Target, the CsbD-like domain-containing protein from Lactobacillales: MTDKLDAKLEQAKGTVKEAFGKLTDDKKIEAEGVVDKVAGKAKEVAADVKDTIEGVKEGIKNQTEDDQTVE

Starting antibody Fv, numbered sequentially along each chain: VH: EVQLVESGGGLVQPGGSLRLSCVASGLTFGGPIVSWVRQAPGKGLEWVSAIAGSKGRTYYSDSVKGRFTISRDSSMNTLYLQMDSLRVEDTAVYFCARLDYYYDPGSPSFELFYAYWGQGTLVTVSS VL: QSVVTQPPSVSAAPGQKVTISCSGGSFNIGILGVSWYQQLPGTAPKLLIYDDNKRPSGIPDRFSGSKSGTSATLDITGLQTGDEADYYCGTVTLSVVDVVFGGGTKLTVL

Computed backbone of the complex, before any changes:
């Protein structure tokens, strides 16, 4: 399971937790659900940034190797 | 100690009415989701109705909508199910149960389940 | 509406192991956890497993649960005659007010 899939599952569970808190008039549970959604979204964004950085690193590495082969 | 005790079951003819009660001790019915779940003879468990929150929002399965009314009295810590226009297929043991939750602080874990069940009360609808 | 499927019956000898499955084709088991309930003959259901694999206090560790994808399992090891019961899986729907139960599995200890 990828980090991004885990982050999306966390967001989905946070959404359910928020709904449960609203339904049961439990503001603490509702607020924790919102926090979990935000935390899960932050993790999803972090996973996307990590993937982008790795792609940029590979691009830079390939360009450097090509430059080094010029004789 | 947590106890849920149902009462009010009995034999009734089709078209008749019954009122079930569930009295709780060791837990409250005031805010959580509390439910009736039934089991026809030799059959599985079927969710029937729930009441939730301090405003007492009510929910019903399609099979009982318009015929059954769930209510509660928080001062008596009691859950009710008024059953009208009873049918033979409503024959079942009726359980009350509270939908509880679990979460682990520092983790997104959140799960819902019935931790506490009453012993049930039998409703028989027969001519 | 979602259907949760369990085998209608399983059996094994004392001391053996059984596995009871719980699956739902349109059921969103992957988002919300699965709970398991034991119903001994003539009694009310009792919570056996919550959150896929957690045991309430007083439930012995020979009862264990797991989940993979859209399917969940209950394993019972060291079978005893007192384990003869009906076993139900359940999950809360996305409405958070109702529970969909499997059809139940009768365990016979032979």
């Amino acid at each position: 399971m990828t980090d991004k899939l885990d982050a999306k599952l966390e967001q989905a569970k946070g959404t359910v937790k928020e709904a449960f808190g609203k339904l049961t008039d439990d503001k603490k549970i509702e607020a924790e659900g919102v926090v979990d959604k935000v935390a899960g979204k932050a993790k999803e964004v972090a996973a996307d940034v990590k993937d982008t950085i790795e792609g940029v690193k590979e691009g830079i590495k390939n360009q450097t190797e090509d430059d080094q082969t010029v004789e | 100690e947590v106890q849920l005790v149902e009462s009010g079951g009995g034999l009734v003819q089709p078209g008749g009415s019954l009122r079930l009660s569930c009295v709780a001790s060791g837990l409250t019915f005031g805010g959580p989701i509390v439910s009736w779940v039934r089991q026809a003879p030799g059959k599985g468990l079927e969710w029937v109705s729930a009441i939730a929150g301090s405003k007492g929002r009510t929910y019903y399965s399609d099979s009982v909508k318009g015929r059954f009314t769930i209510s509660r009295d928080s001062s008596m810590n009691t859950l009710y199910l008024q059953m009208d226009s009873l049918r033979v297929e409503d024959t079942a043991v009726y359980f009350c149960a509270r939908l509880d939750y679990y979460y682990d602080p520092g983790s997104p874990s959140f799960e819902l389940f019935y931790a506490y069940w009453g012993q049930g009360t039998l409703v028989t609808v027969s001519s | 509406q979602s259907v949760v499927t369990q085998p209608p019956s399983v059996s094994a000898a004392p001391g053996q192991k059984v596995t009871i499955s719980c699956s739902g084709g349109s059921f969103n088991i992957g988002i919300l956890g699965v709970s398991w309930y034991q119903q001994l003959p003539g009694t009310a259901p009792k919570l056996l497993i919550y959150d896929d694999n957690k045991r309430p206090s007083g439930i012995p560790d020979r009862f264990s649960g797991s989940k993979s994808g859209t399917s969940a399992t209950l394993d019972i090891t060291g079978l005893q005659t007192g384990d003869e019961a009906d076993y139900y899986c359940g999950t809360v729907t996305l409405s958070v007010v109702d529970v969909v139960f499997g059809g139940g599995t009768k365990l016979t200890v032979l």

All structures and binding outcomes here were computed, not measured.

## Mutant 1

The binder with heavy-chain Tyr103 to Arg was predicted to outbind the starting design. In CDR-H3, the tyrosine had rested against target Lys17 and hydrogen-bonded to Glu32. Arginine lay against target Ile29 and formed a salt bridge with Glu32, a charge pairing that probably outweighed repulsion from nearby Lys28. This became the working design.

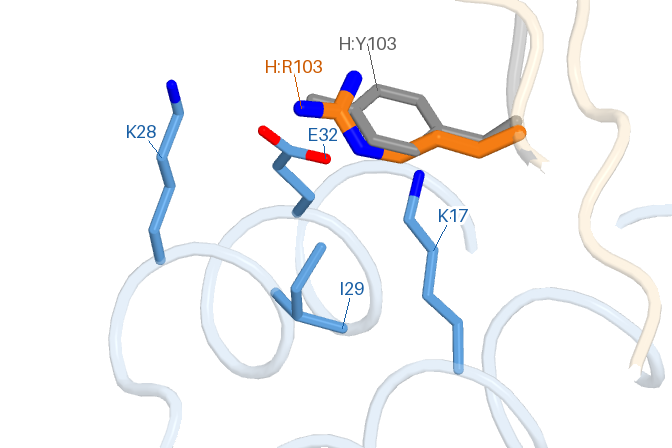
Heavy-chain Tyr103 to Arg (old side chain gray, new orange) with target Lys17, Lys28, Ile29 and Glu32 (blue). In every panel, a dashed line is a polar contact in that particular model; a bond that most other predictions lack is treated as absent in the text.

## Mutant 2

Substitution set: heavy-chain Gly31 to Tyr, Ser54 to Lys and Tyr101 to Leu; predicted standing: about level with the working design. The new CDR-H1 tyrosine hydrogen-bonded to target Asp26, but lysine lost the CDR-H2 serine's hydrogen bonds to target Asp25, and leucine only grazed target Phe20 and Ile29. Gains and losses may have cancelled, and none was kept.

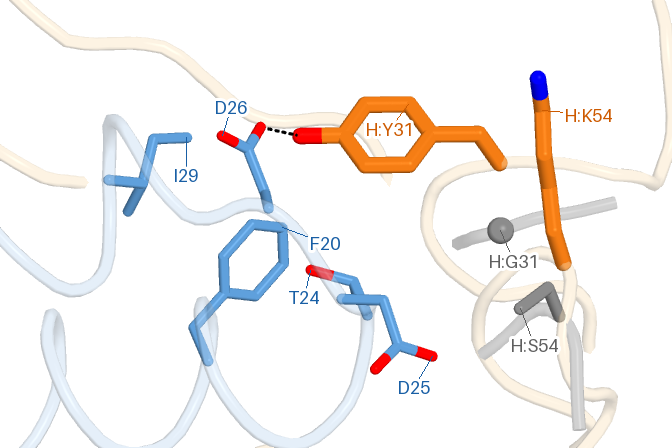
Heavy-chain Gly31 to Tyr and Ser54 to Lys with target Thr24, Asp25 and Asp26.

## Mutant 3

The mutant with heavy-chain Tyr101 to Asp, Arg103 to Ser and Leu112 to Arg was expected to bind far less avidly than the working design, and was dropped. No reliable complex emerged. Plausibly, charges suited the hydrophobic patch at target Phe20 and Ile29 poorly, while serine could not replace the salt bridge to Glu32.

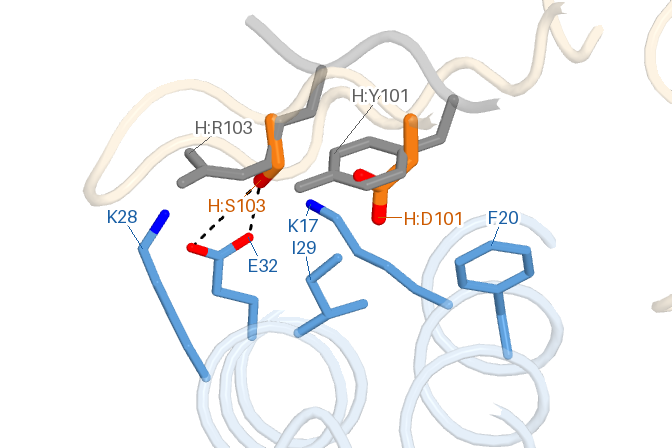
Heavy-chain Arg103 to Ser and Tyr101 to Asp with target Phe20, Ile29 and Glu32.

## Mutant 4

Predicted binding strength for heavy-chain Pro105 to Arg seemed level with the working design. Neither side chain at this CDR-H3 position touched the target consistently, so the added charge apparently found no partner. Proline stayed.

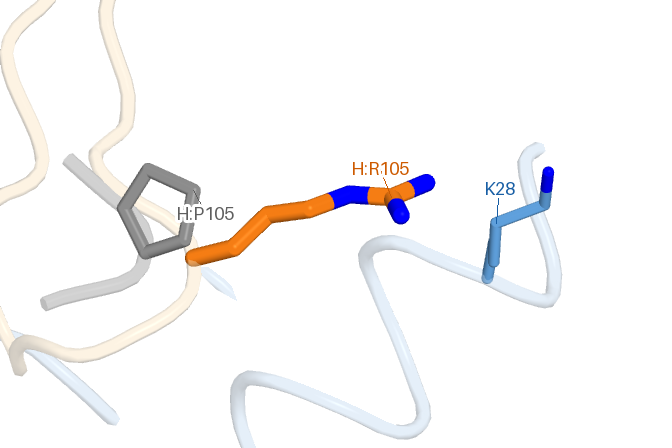
Heavy-chain Pro105 to Arg with target Lys28.

## Mutant 5

Binding was computed for light-chain Phe27 to Tyr, and the result was near parity with the working design. Neither ring made lasting contact from CDR-L1, which probably left the added hydroxyl little to do. The substitution was not adopted here.

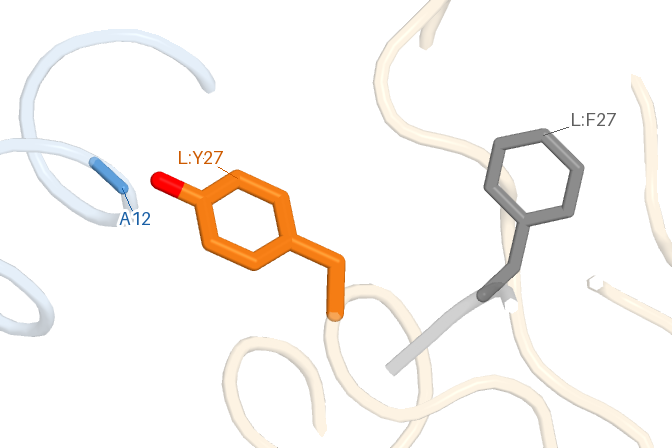
Light-chain Phe27 to Tyr with target Ala12, the old binder overlaid on the new pose.

## Mutant 6

Given heavy-chain Pro108 to Arg and Leu112 to Glu, plus light-chain Leu94 to Arg, the binder was predicted to bind about as strongly as the working design. Heavy-chain Arg108 formed salt bridges with target Glu10 and Asp36, while light-chain position 94 remained marginal. Glutamate took over leucine's contact with target Phe20, where a charge against a nonpolar ring may have offset the bridges. The set was left behind.

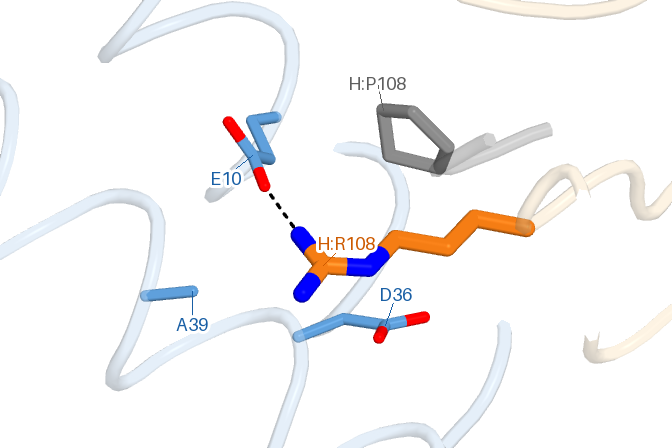
Heavy-chain Pro108 to Arg with target Glu10 and Asp36.

## Mutant 7

The binder with heavy-chain Tyr101 to Phe, Glu111 to Met and Leu112 to Asn, plus light-chain Ile31 to Pro, fell far below the working design in predicted binding and was discarded. Its placement was uncertain. The replaced residues had supplied a salt bridge to target Lys13 and packing against Leu9, Ala12, Phe20 and Ile29, so several contacts may have suffered together.

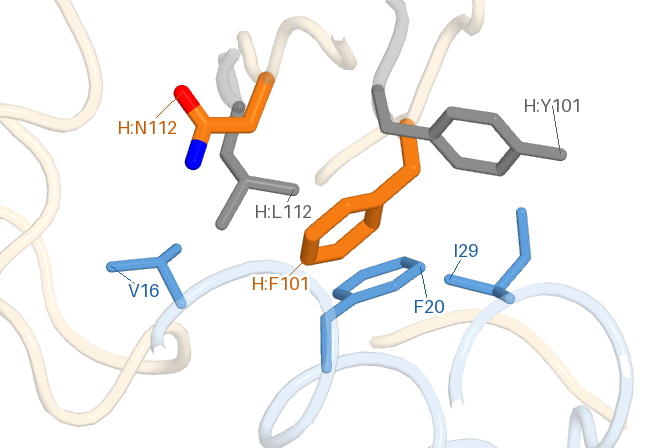
Heavy-chain Tyr101 to Phe and Leu112 to Asn, overlaid on the earlier pose, with target Val16, Phe20 and Ile29.

## Mutant 8

Substitution set: heavy-chain Tyr101 to Arg, Arg103 to Asn and Pro108 to Gln; predicted standing: comparable to the working design, which was retained. Arginine's long side chain preserved the packing on target Phe20 and Ile29 and added a salt bridge to Asp26. Asparagine traded the bridge with target Glu32 for hydrogen bonds to Lys17 and Glu32, and glutamine hydrogen-bonded to target Glu10 and Lys13. The exchanges apparently balanced.

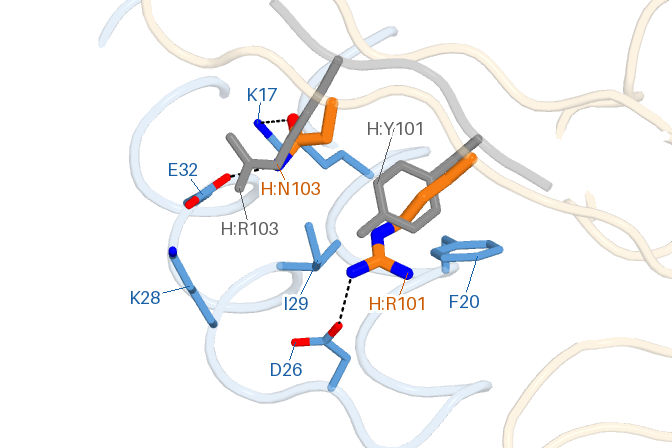
Heavy-chain Arg103 to Asn and Tyr101 to Arg with target Lys17, Phe20, Asp26 and Glu32.

## Mutant 9

The light-chain Leu94 to Phe mutant was expected to bind much as the working design did. The larger ring in CDR-L3 settled against target Val16, which leucine had only brushed. That extra packing seemed to count for little, and leucine stayed.

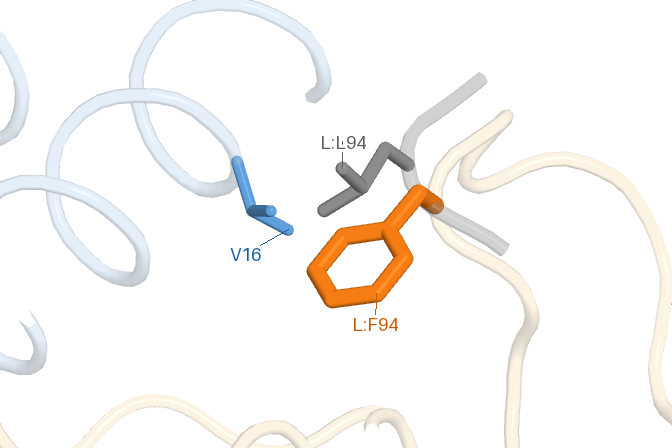
Light-chain Leu94 to Phe with target Val16.

## Mutant 10

With heavy-chain Pro32 to Arg and Pro105 to Arg, plus light-chain Leu94 to Gly, modelled binding seemed stronger than for the working design. Their own contacts did not explain this: heavy-chain Arg32 had no stable partner, Arg105 approached the like-charged target Lys28, and the glycine only skimmed target Val16. Elsewhere, light-chain Asn28 and Leu32 gained packing on target Leu9 and Lys13 respectively, perhaps because the loops resettled. All three substitutions were carried forward.

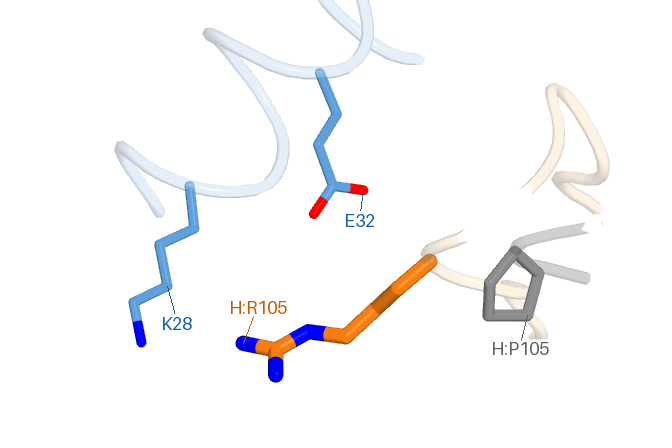
Heavy-chain Pro105 to Arg with target Lys28 and Glu32.

## Mutant 11

Binding was computed for heavy-chain Arg103 to Ala, and the result was a loss relative to the working design. Short, uncharged alanine gave up the salt bridge to target Glu32 and scarcely reached Ile29. This isolated change suggested that the arginine's contacts mattered, and arginine was retained.

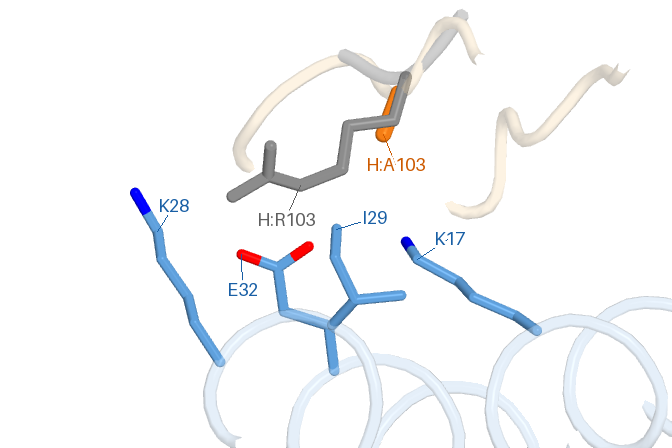
Heavy-chain Arg103 to Ala with target Lys17, Ile29 and Glu32.

## Mutant 12

Given heavy-chain Ala52 to Gly and Arg105 to Ala, plus light-chain Leu32 to Ile and Val96 to Leu, the binder was predicted to bind less strongly than the working design. Glycine lacked the methyl group that had met target Leu23, and isoleucine lost contact with target Lys13. Light-chain Leu96 reached target Phe20, but heavy-chain Ile33 came off that ring. Lost packing may have dominated, and the set was rejected.

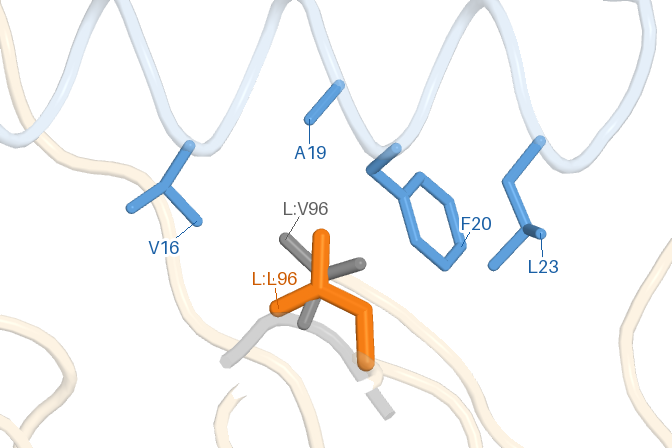
Light-chain Val96 to Leu with target Val16, Ala19, Phe20 and Leu23.

## Mutant 13

The binder with heavy-chain Pro108 to Ser, plus light-chain Phe27 to Tyr and Asp98 to Tyr, was predicted to outbind the working design, and replaced it. The serine made a backbone hydrogen bond with target Lys13, which lost its salt bridge to heavy-chain Glu111. Light-chain Tyr27 now leaned on target Leu9 and light-chain Ser26 on target Leu5, while light-chain Tyr98 made no lasting contact. Heavy-chain Arg105 and Phe110 also gained packing on target Glu32 and Ile29. No single substitution could be credited.

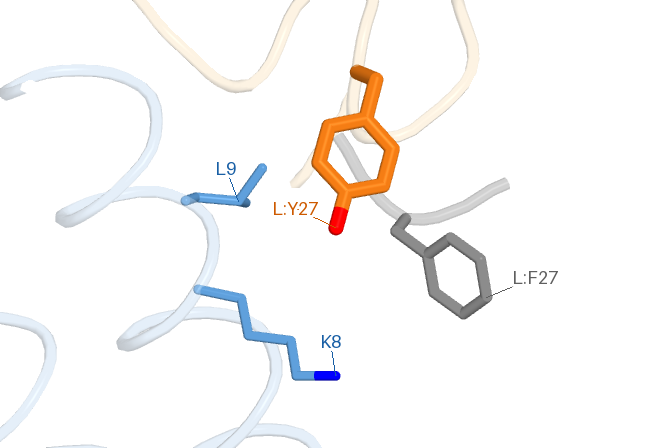
Light-chain Phe27 to Tyr with target Lys8 and Leu9, the old binder overlaid on the new pose.

## Mutant 14

Substitution set: heavy-chain Ser54 to Tyr and Tyr101 to Ile, plus light-chain Val96 to Trp; predicted standing: far below the working design. No dependable binding arrangement was found. Tryptophan may have been too bulky for valine's place against target Val16, Ala19 and Phe20, though disturbed contacts with Asp25 or Ile29 could also have contributed. None was kept.

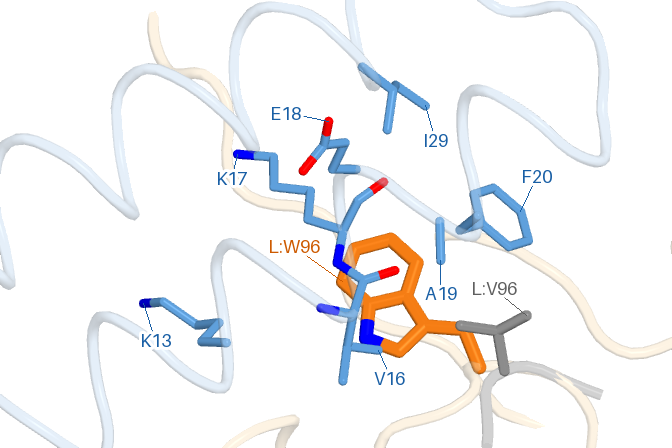
Light-chain Val96 to Trp, overlaid on the earlier pose, with target Val16, Ala19 and Phe20.

## Mutant 15

The light-chain Ser26 to Thr mutant was expected to bind about as well as the working design. With its extra methyl group, threonine touched target Leu9 as well as Leu5, but the broader contact brought no evident benefit. Serine stayed.

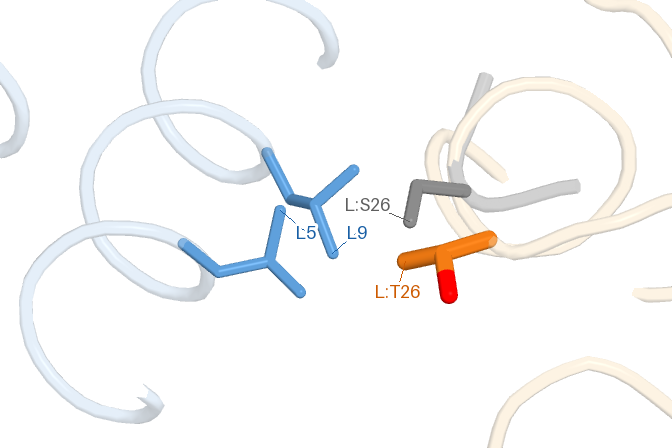
Light-chain Ser26 to Thr with target Leu5 and Leu9.

## Mutant 16

With heavy-chain Ile33 to Val, Ser107 to Thr and Glu111 to Asp, plus light-chain Val96 to Ala, predicted binding strength seemed higher than for the working design. The new valine drew back from target Phe20, Leu23 and Thr24, and alanine released target Val16 while keeping Ala19 and Phe20. Heavy-chain positions 107 and 111 had no persistent contacts before or after. A backbone-to-backbone hydrogen bond appeared between heavy-chain Gly53 and target Leu23, so smaller side chains may have let the helix seat differently. All four substitutions were kept.

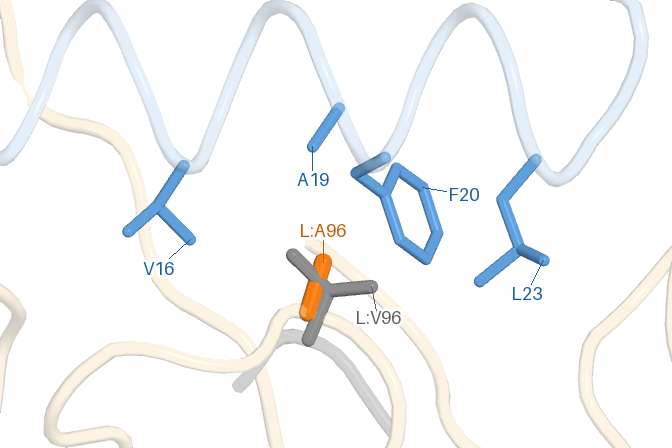
Light-chain Val96 to Ala with target Val16, Ala19, Phe20 and Leu23.

## Final design

Mutant 16 was the best overall, with predicted binding far stronger than at the start: VH: EVQLVESGGGLVQPGGSLRLSCVASGLTFGGRVVSWVRQAPGKGLEWVSAIAGSKGRTYYSDSVKGRFTISRDSSMNTLYLQMDSLRVEDTAVYFCARLDYYRDRGTSSFDLFYAYWGQGTLVTVSS VL: QSVVTQPPSVSAAPGQKVTISCSGGSYNIGILGVSWYQQLPGTAPKLLIYDDNKRPSGIPDRFSGSKSGTSATLDITGLQTGDEADYYCGTVTGSAVYVVFGGGTKLTVL

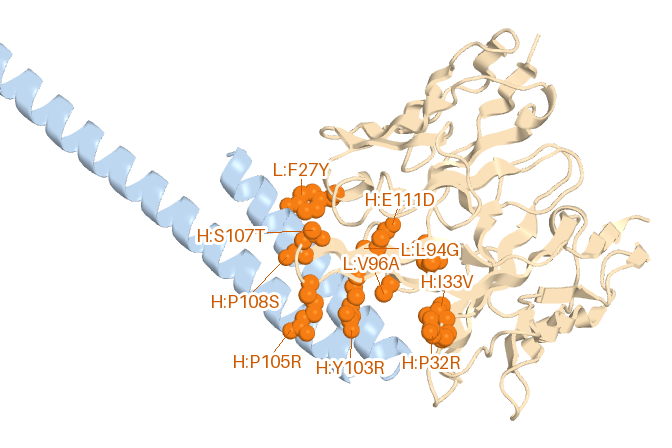
The final complex, target pale blue and binder pale orange, with side chains that differ from the start as orange spheres.

The predictions favored nonpolar cover for the target's helical face. Heavy-chain Tyr101, Phe110 and Leu112 surrounded target Phe20, and heavy-chain Ala52 and Tyr59 met target Leu23. Light-chain Ser26, Tyr27, Ile31 and Leu32 covered the target from Leu5 to Val16, and a small side chain at light-chain position 96 fitted against target Ala19 and Phe20.

Around that face, the models favored polar partners. The clearest was arginine at heavy-chain position 103, paired with target Glu32 and eventually joined by heavy-chain Arg105. Small heavy-chain residues Gly53, Ser54 and Ser108 supplied hydrogen bonds to target Leu23, Asp25 and Lys13 respectively.

The predictions argued against alanine at heavy-chain position 103 and, on the weaker evidence of combined substitutions, against glycine at heavy-chain position 52 or bulk at light-chain position 96. Heavy-chain Tyr101 and Leu112 each tolerated some replacement, but every large predicted loss changed Tyr101 together with another residue touching target Phe20, making simultaneous changes around that ring the main thing to avoid.